Designing a minibinder against small ribosomal subunit protein uS15

Target, small ribosomal subunit protein uS15: MPITKEEKQKVIQEFARFPGDTGSTEVQVALLTLRINRLSEHLKVHKKDHHSHRGLLMMVGQRRRLLRYLQREDPERYRALIEKLGIRG

Starting binder: STEEIIEEMEKQVKEFLKSDEEAIRDLIVVVILYFDSQDLSEDMRRRLLRMLRAMANKSRELRRVVYEKLKGGDNPKVREVAEEFKPR

The predicted pose of the binder on its target:
Amino acid sequence: MPITKEEKQKVIQEFARFPGDTGSTEVQVALLTLRINRLSEHLKVHKKDHHSHRGLLMMVGQRRRLLRYLQREDPERYRALIEKLGIRG
Amino acid sequence: STEEIIEEMEKQVKEFLKSDEEAIRDLIVVVILYFDSQDLSEDMRRRLLRMLRAMANKSRELRRVVYEKLKGGDNPKVREVAEEFKPR
């Protein structure tokens, strides 16, 4: 379940908009996506971990809000981010 | 608690219906994952169906996603719900 420092740094570097970027919408969404995917896998095994289910629900909500914000502010960045993350489903 | 989680899911469904289909797909997965882990009461089954109908009605693709995720679960009572969303 735990995300390593190395995994986090790799995602930050991949999605950073400039050197040192740890907080842009793209980085935030990418880190949430890593956390969502990892927690989803955890819950397939640990099905009765209802605290983690609530956390997953909250993170999906957070990611939606950030994506809606980016879509409104910069549709080109939004499309690029969605394609890069594969969120299209 | 179970009731609090389901109430939050119901609230999020209403908000997510205003979003792009990609966001709705994410919520479908989370809802079904949760209910697959539960011993479904009649009340829980009714609430699950209500949420899934609202999301599935947004598009044929979302209906397909609902069907596939329900069928793919481990809980027989959740798989049973899939029959309502069978492709036609």

All structures were predicted, and every effect came from comparing modelled interfaces rather than from measurement.

Trial 1 applied Q12L, F16K, D26E and Y34K to the starting binder. Q12 had hydrogen-bonded to the backbone of target L57, F16 had rested on target V60, G61 and R64, D26 had paired with target R63, and Y34 had touched target H53. The variant underperformed in silico. E26 kept the salt bridge and K34 hydrogen-bonded to target H50, but L12 lost its hydrogen bond, and K16 sat near target R68, where like charges probably repelled.

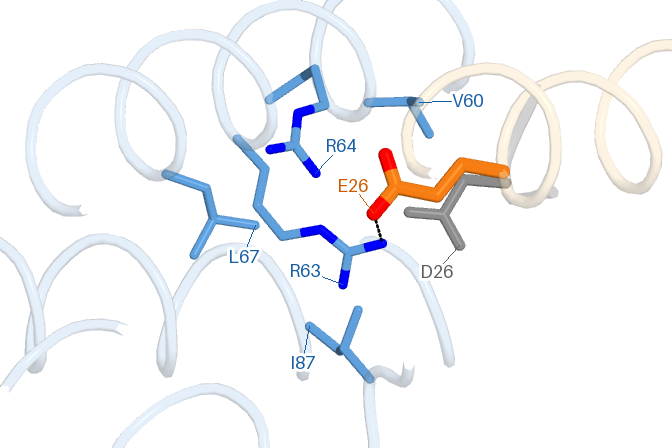
D26E near target V60 and R63, with the old side chain gray, the new one orange and target residues blue. Throughout, dashed lines are the polar contacts of just the one model drawn; the description keeps to bonds found in a majority of the models.

Trial 2, also on the starting binder, combined I5F, E22L and V65H. I5 had lain against target R54 and E22 against target R88, while V65 had no steady contact. The predicted effect was positive, and this became the running best. F5 spread across target H53, R54 and L57, L22 reached target I82 and I87, and H65 made no lasting contact. Burying more nonpolar surface at positions 5 and 22 plausibly helped.

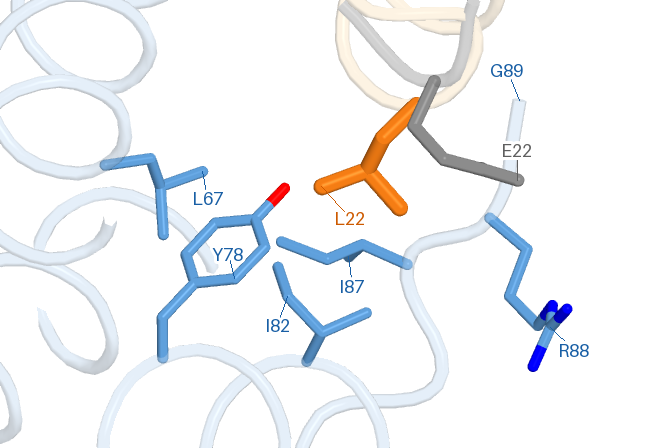
E22L with target I82, I87 and R88.

Trial 3 introduced S37Y in helix 2 and L62D in helix 4, where the old residues had only grazed target H50 and G89, respectively. The pair was predicted to destabilize the complex greatly. Y37 added packing on target K47, K48, H50 and H53, so its contacts did not explain the loss. Putting a charge in place of L62 may have disturbed the binder's own fold.

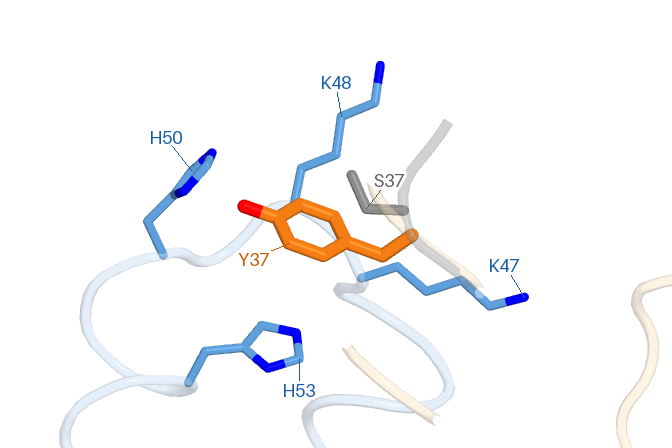
S37Y with target K47, K48, H50 and H53.

Trial 4 tested L22I and D36Y. L22 had touched target I82 and I87 through G89, and D36 had formed a salt bridge with target K47. The predicted effect was negative. I22 kept only the target isoleucines, and Y36 hardly reached K47. Reduced packing or the lost charge pair could have been responsible.

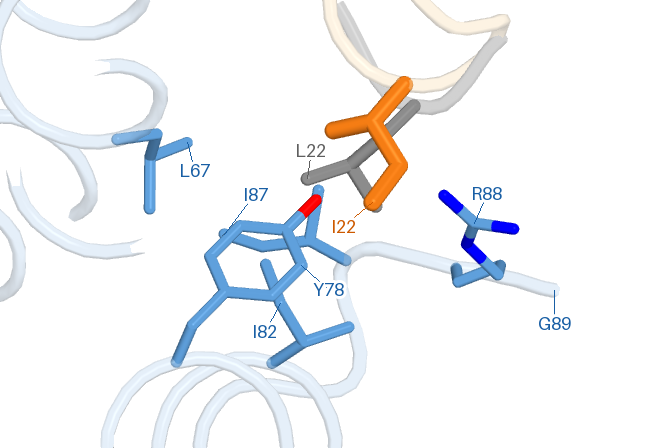
L22I with target I82, I87, R88 and G89.

Trial 5 made S19A and V30A. S19, in a loop, had hydrogen-bonded to target R64, and V30 had sat against target L56 and L57. The variant outperformed the running best in silico and replaced it. A19 touched R64 and A30 retained L56, while binder S37 gained contacts with target K47 and K48. A smaller residue at position 30 perhaps let helix 2 settle differently.

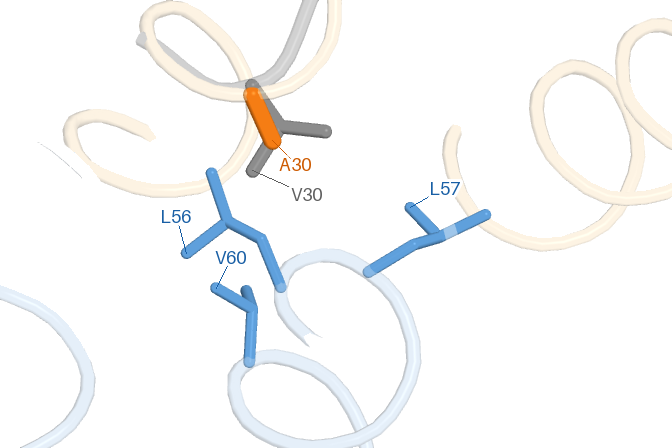
V30A with target L56, L57 and V60.

Trial 6 brought together T2A, F5W and L22Q. T2 had no regular contact, F5 had covered target H53, R54 and L57, and L22 now only brushed target G86 through G89. The predicted effect was strongly negative. W5 lost H53, and Q22 lay against target I87. The larger ring may have fitted poorly, and a polar amide probably made a poor partner for isoleucine.

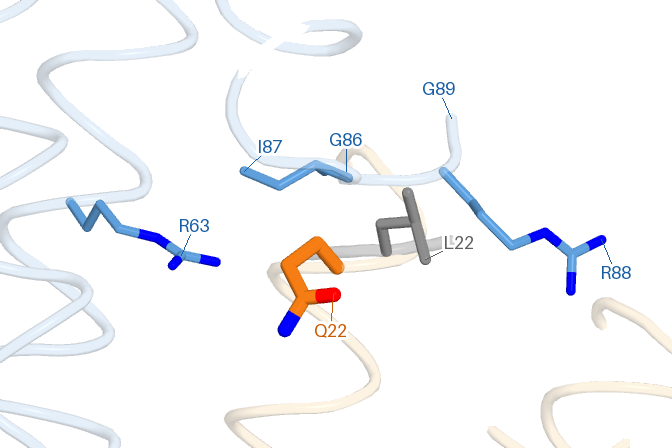
L22Q with target G86, I87, R88 and G89.

Trial 7 comprised S1D, D26Y and L33H. The S1 backbone had hydrogen-bonded to target R54, D26 had met target V60 and R63, and L33 had touched target S40. This set underperformed badly in silico. D1 lost its contact, Y26 traded the salt bridge for packing on target I36, V60 and R63, and H33 hydrogen-bonded to S40. Burying the polar groups of Y26 or H33 may have cost more than the new contacts returned.

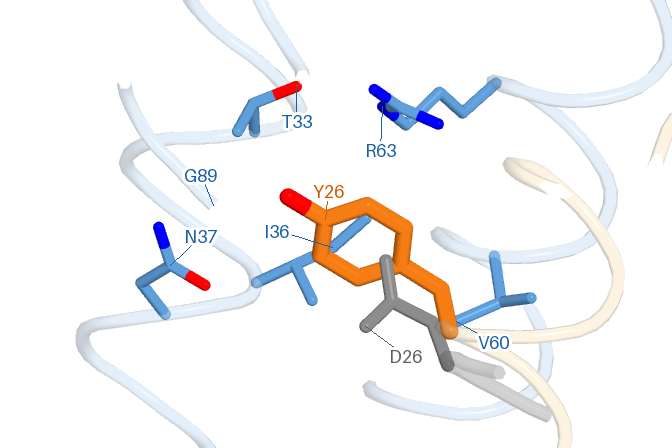
D26Y with target I36, V60 and R63.

Trial 8 paired F5V with L33E, replacing the ring on target H53, R54 and L57 and the leucine beside target S40. The variant fared far worse in silico, and the model could not place it reliably. Shrinking one nonpolar contact while charging another probably removed too much hydrophobic surface.

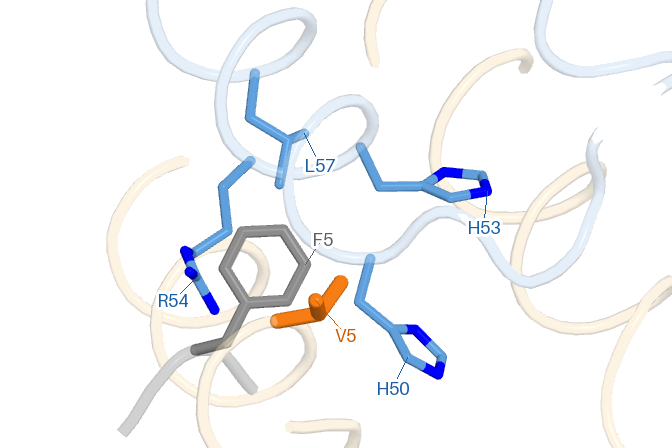
F5V with target H53, R54 and L57.

In trial 9, F5R replaced the same ring, and Q38N shortened a loop residue that had skimmed target H50. Together they were predicted to destabilize the complex severely. Both new residues hydrogen-bonded to H50, and R5 still covered the old patch, but its charge lay next to target R54. Repulsion there was a likely cause.

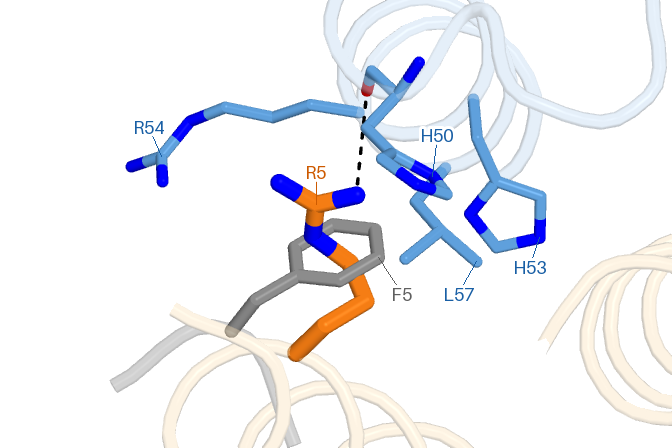
F5R with target H50, H53, R54 and L57.

Trial 10 carried E8I, E15M, L27K and Y34M. E8 and L27 had lightly touched target L57, the E15 backbone had hydrogen-bonded to target R64, and Y34 had leaned on target H53. The predicted effect was sharply negative. The binder adopted a different pose, with I8 on target R35, K27 at target Q28, M34 on target M58 and Q62, and M15 out of contact. Lysine at the formerly nonpolar position 27 may have disfavored the original arrangement.

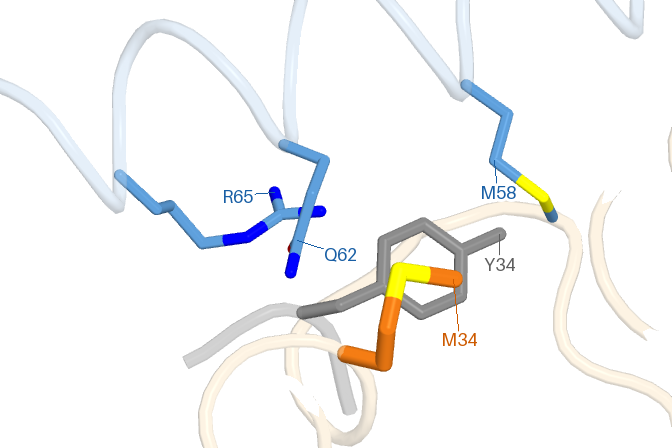
Y34M with target M58, Q62 and R65, the old binder overlaid on the new pose.

Trial 11 made F16T, E21L, A23T and D26F. F16 had rested on target V60, G61 and R64, E21 had no stable contact, A23 had grazed target I87, and D26 had met target V60 and R63. The combination was predicted to stabilize the complex and became the running best. F26 packed against target T33, I36, N37, V60 and R63, while T16 and T23 hydrogen-bonded to target R64 and R63, respectively. L21 stayed clear of the target. The ring, lacking the hydroxyl of Y26, plausibly suited this site, with T23 taking over as a polar partner for R63, though no mutation was tested alone.

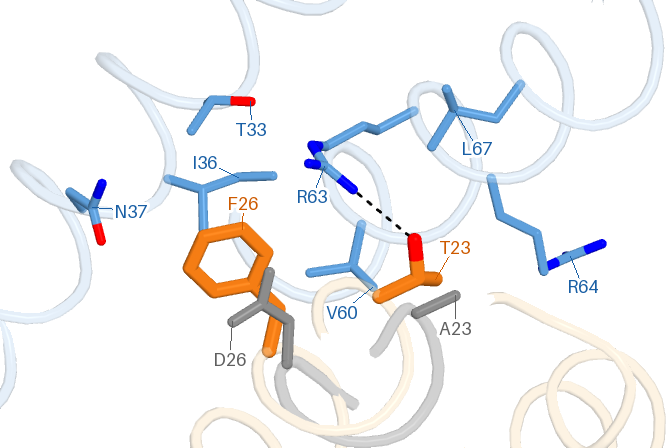
D26F and A23T with target T33, I36, N37, V60, R63 and R64.

Trial 12 tried F26V, Y34W and S37D. F26 had occupied the site around target I36 and V60, Y34 had touched target H53, and S37 had touched target K47. The variant underperformed by a wide margin in silico. W34 kept H53 and D37 formed a salt bridge with target K48, but V26 scarcely reached I36 and V60. Emptying that site probably outweighed the new charge pair.

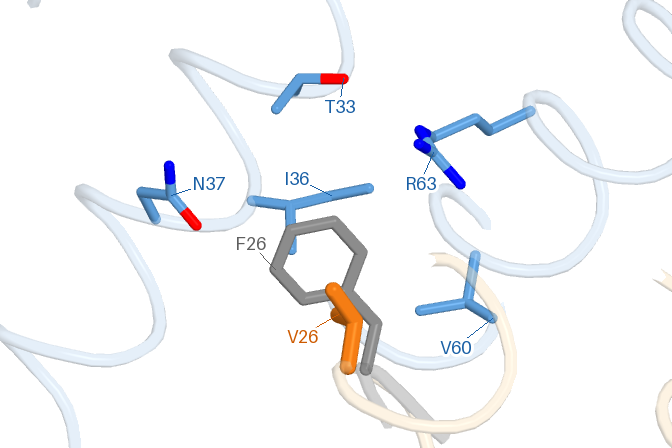
F26V with target T33, I36, N37, V60 and R63.

Trial 13 combined F5Y, T16R and L22D. F5 had lain on target H53, R54 and L57, T16 had hydrogen-bonded to target R64, and L22 had shifted onto target L85. The predicted effect was negative. Y5 added hydrogen bonds and D22 paired with target R63, but the L85 contact disappeared and R16 sat near target R64 and R65. As with K16, repulsion seemed likely.

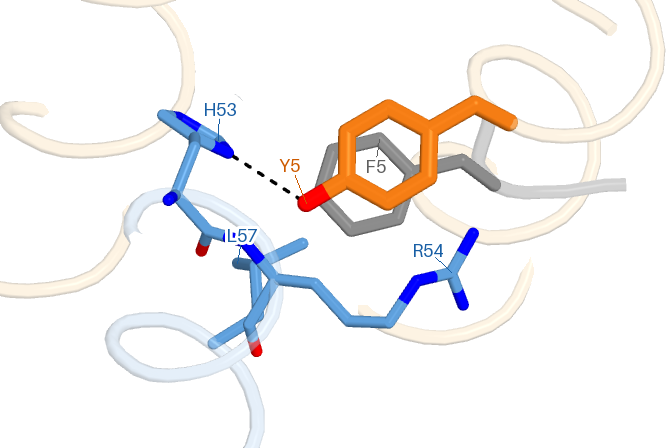
F5Y with target H53, R54 and L57.

Trial 14 placed L27D and S37F in helix 2. L27 had been in marginal contact with target L57 and V60, and S37 had met target K47. The predicted effect was heavily negative, and no dependable binding mode emerged. Both lysine and aspartate at position 27 had now accompanied loss of the original pose, suggesting a need for a nonpolar residue, although bulk at position 37 may also have hurt.

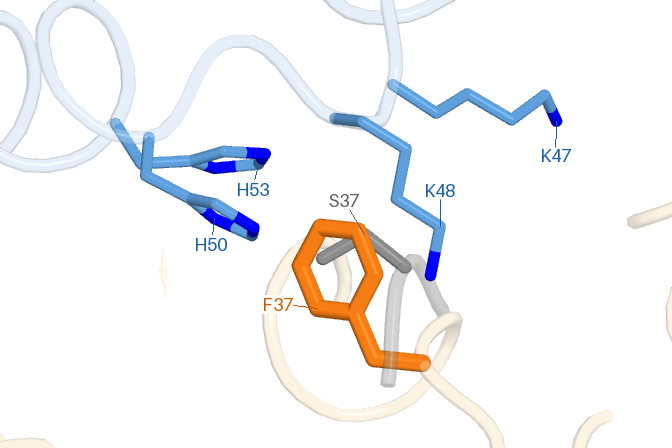
S37F with target K47, K48, H50 and H53, the variant overlaid on the earlier design's pose.

Trial 15 joined F5W, at the target H53, R54 and L57 patch, with D74S, at a loop residue that had formed a salt bridge with target K47. The pair underperformed in silico. W5 lost L57, and S74 still touched K47 but could not pair with its charge. Tryptophan again covered the patch incompletely, though either mutation could have contributed.

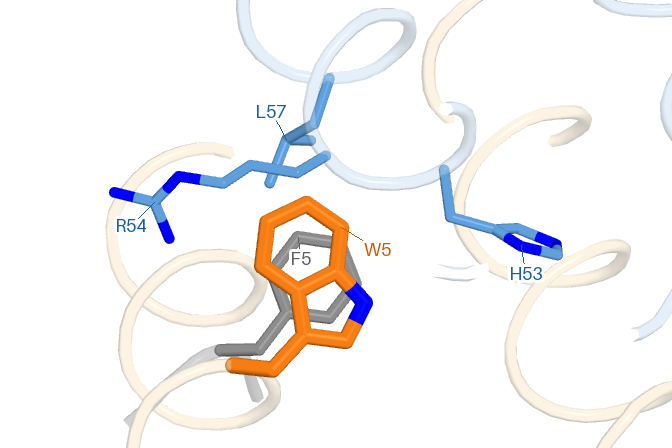
F5W with target H53, R54 and L57.

Trial 16 introduced E15D and D20I. E15 had formed a salt bridge with target R64 and a backbone hydrogen bond to target R68, while D20 had touched target I82. These mutations were predicted to destabilize the complex greatly, leaving its arrangement uncertain. The shorter acid may have fallen short of R64, or isoleucine may have distorted the loop.

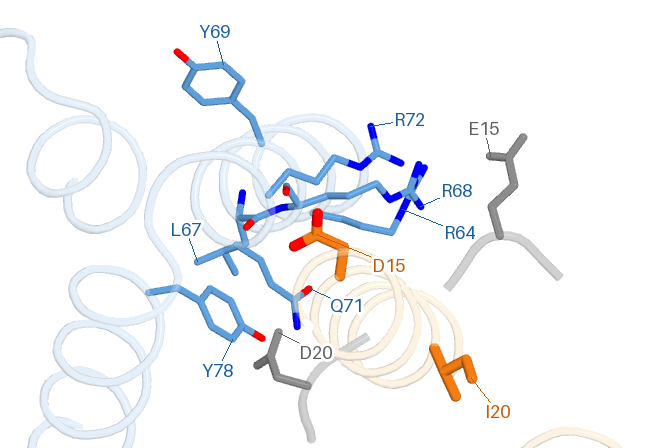
E15D and D20I with target R64, R68 and Y78, the variant overlaid on the earlier design's pose.

Trial 17 tested S1K and Y34M. S1 had barely reached target R54, and Y34 had rested on target H53. The predicted effect was negative. K1 made no steady contact and M34 kept H53, while binder S37 and D74 lost their packing on target K47. Methionine may have supported this end of the interface less well than the ring.

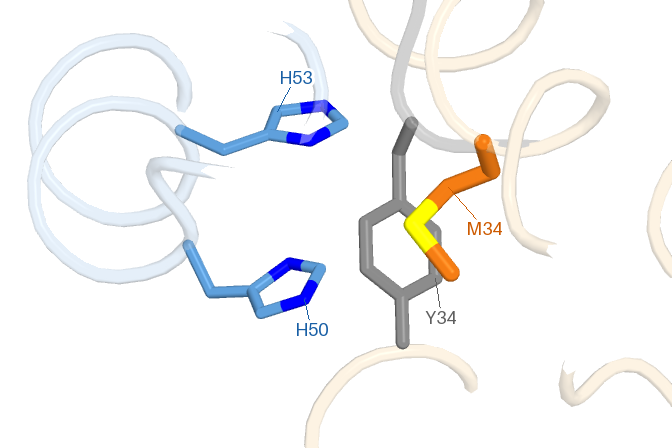
Y34M with target H50 and H53.

The best design overall came from trial 11 and carried I5F, F16T, S19A, E21L, E22L, A23T, D26F, V30A and V65H. It far outperformed the starting binder in silico, with a confidently predicted interface.

Final binder: STEEFIEEMEKQVKETLKADLLTIRFLIVAVILYFDSQDLSEDMRRRLLRMLRAMANKSRELRRHVYEKLKGGDNPKVREVAEEFKPR

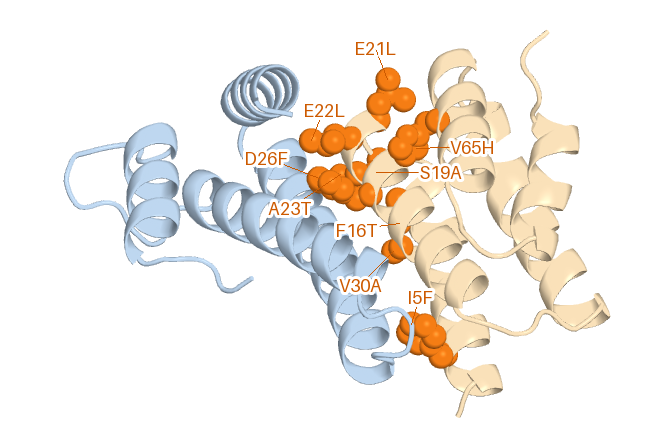
The final complex, with the target pale blue, the binder pale orange and side chains that differ from the start as orange spheres.

Because mutations came in groups, preferences at single positions remained inferences. The predictions favored phenylalanine at binder position 5, over target H53, R54 and L57, and at position 26, against target I36, V60 and R63. They also favored leucine at 22, 27 and 33, tyrosine at 34, and small residues at 30 and 37. The target's basic side chains were best met by threonines at binder positions 16 and 23 and by acids, with E15 pairing with target R64, and D36 and D74 with target K47. The predictions argued against positive charge at binder positions 5 and 16, either charge at 27, shrinking either phenylalanine, and large rings at 37.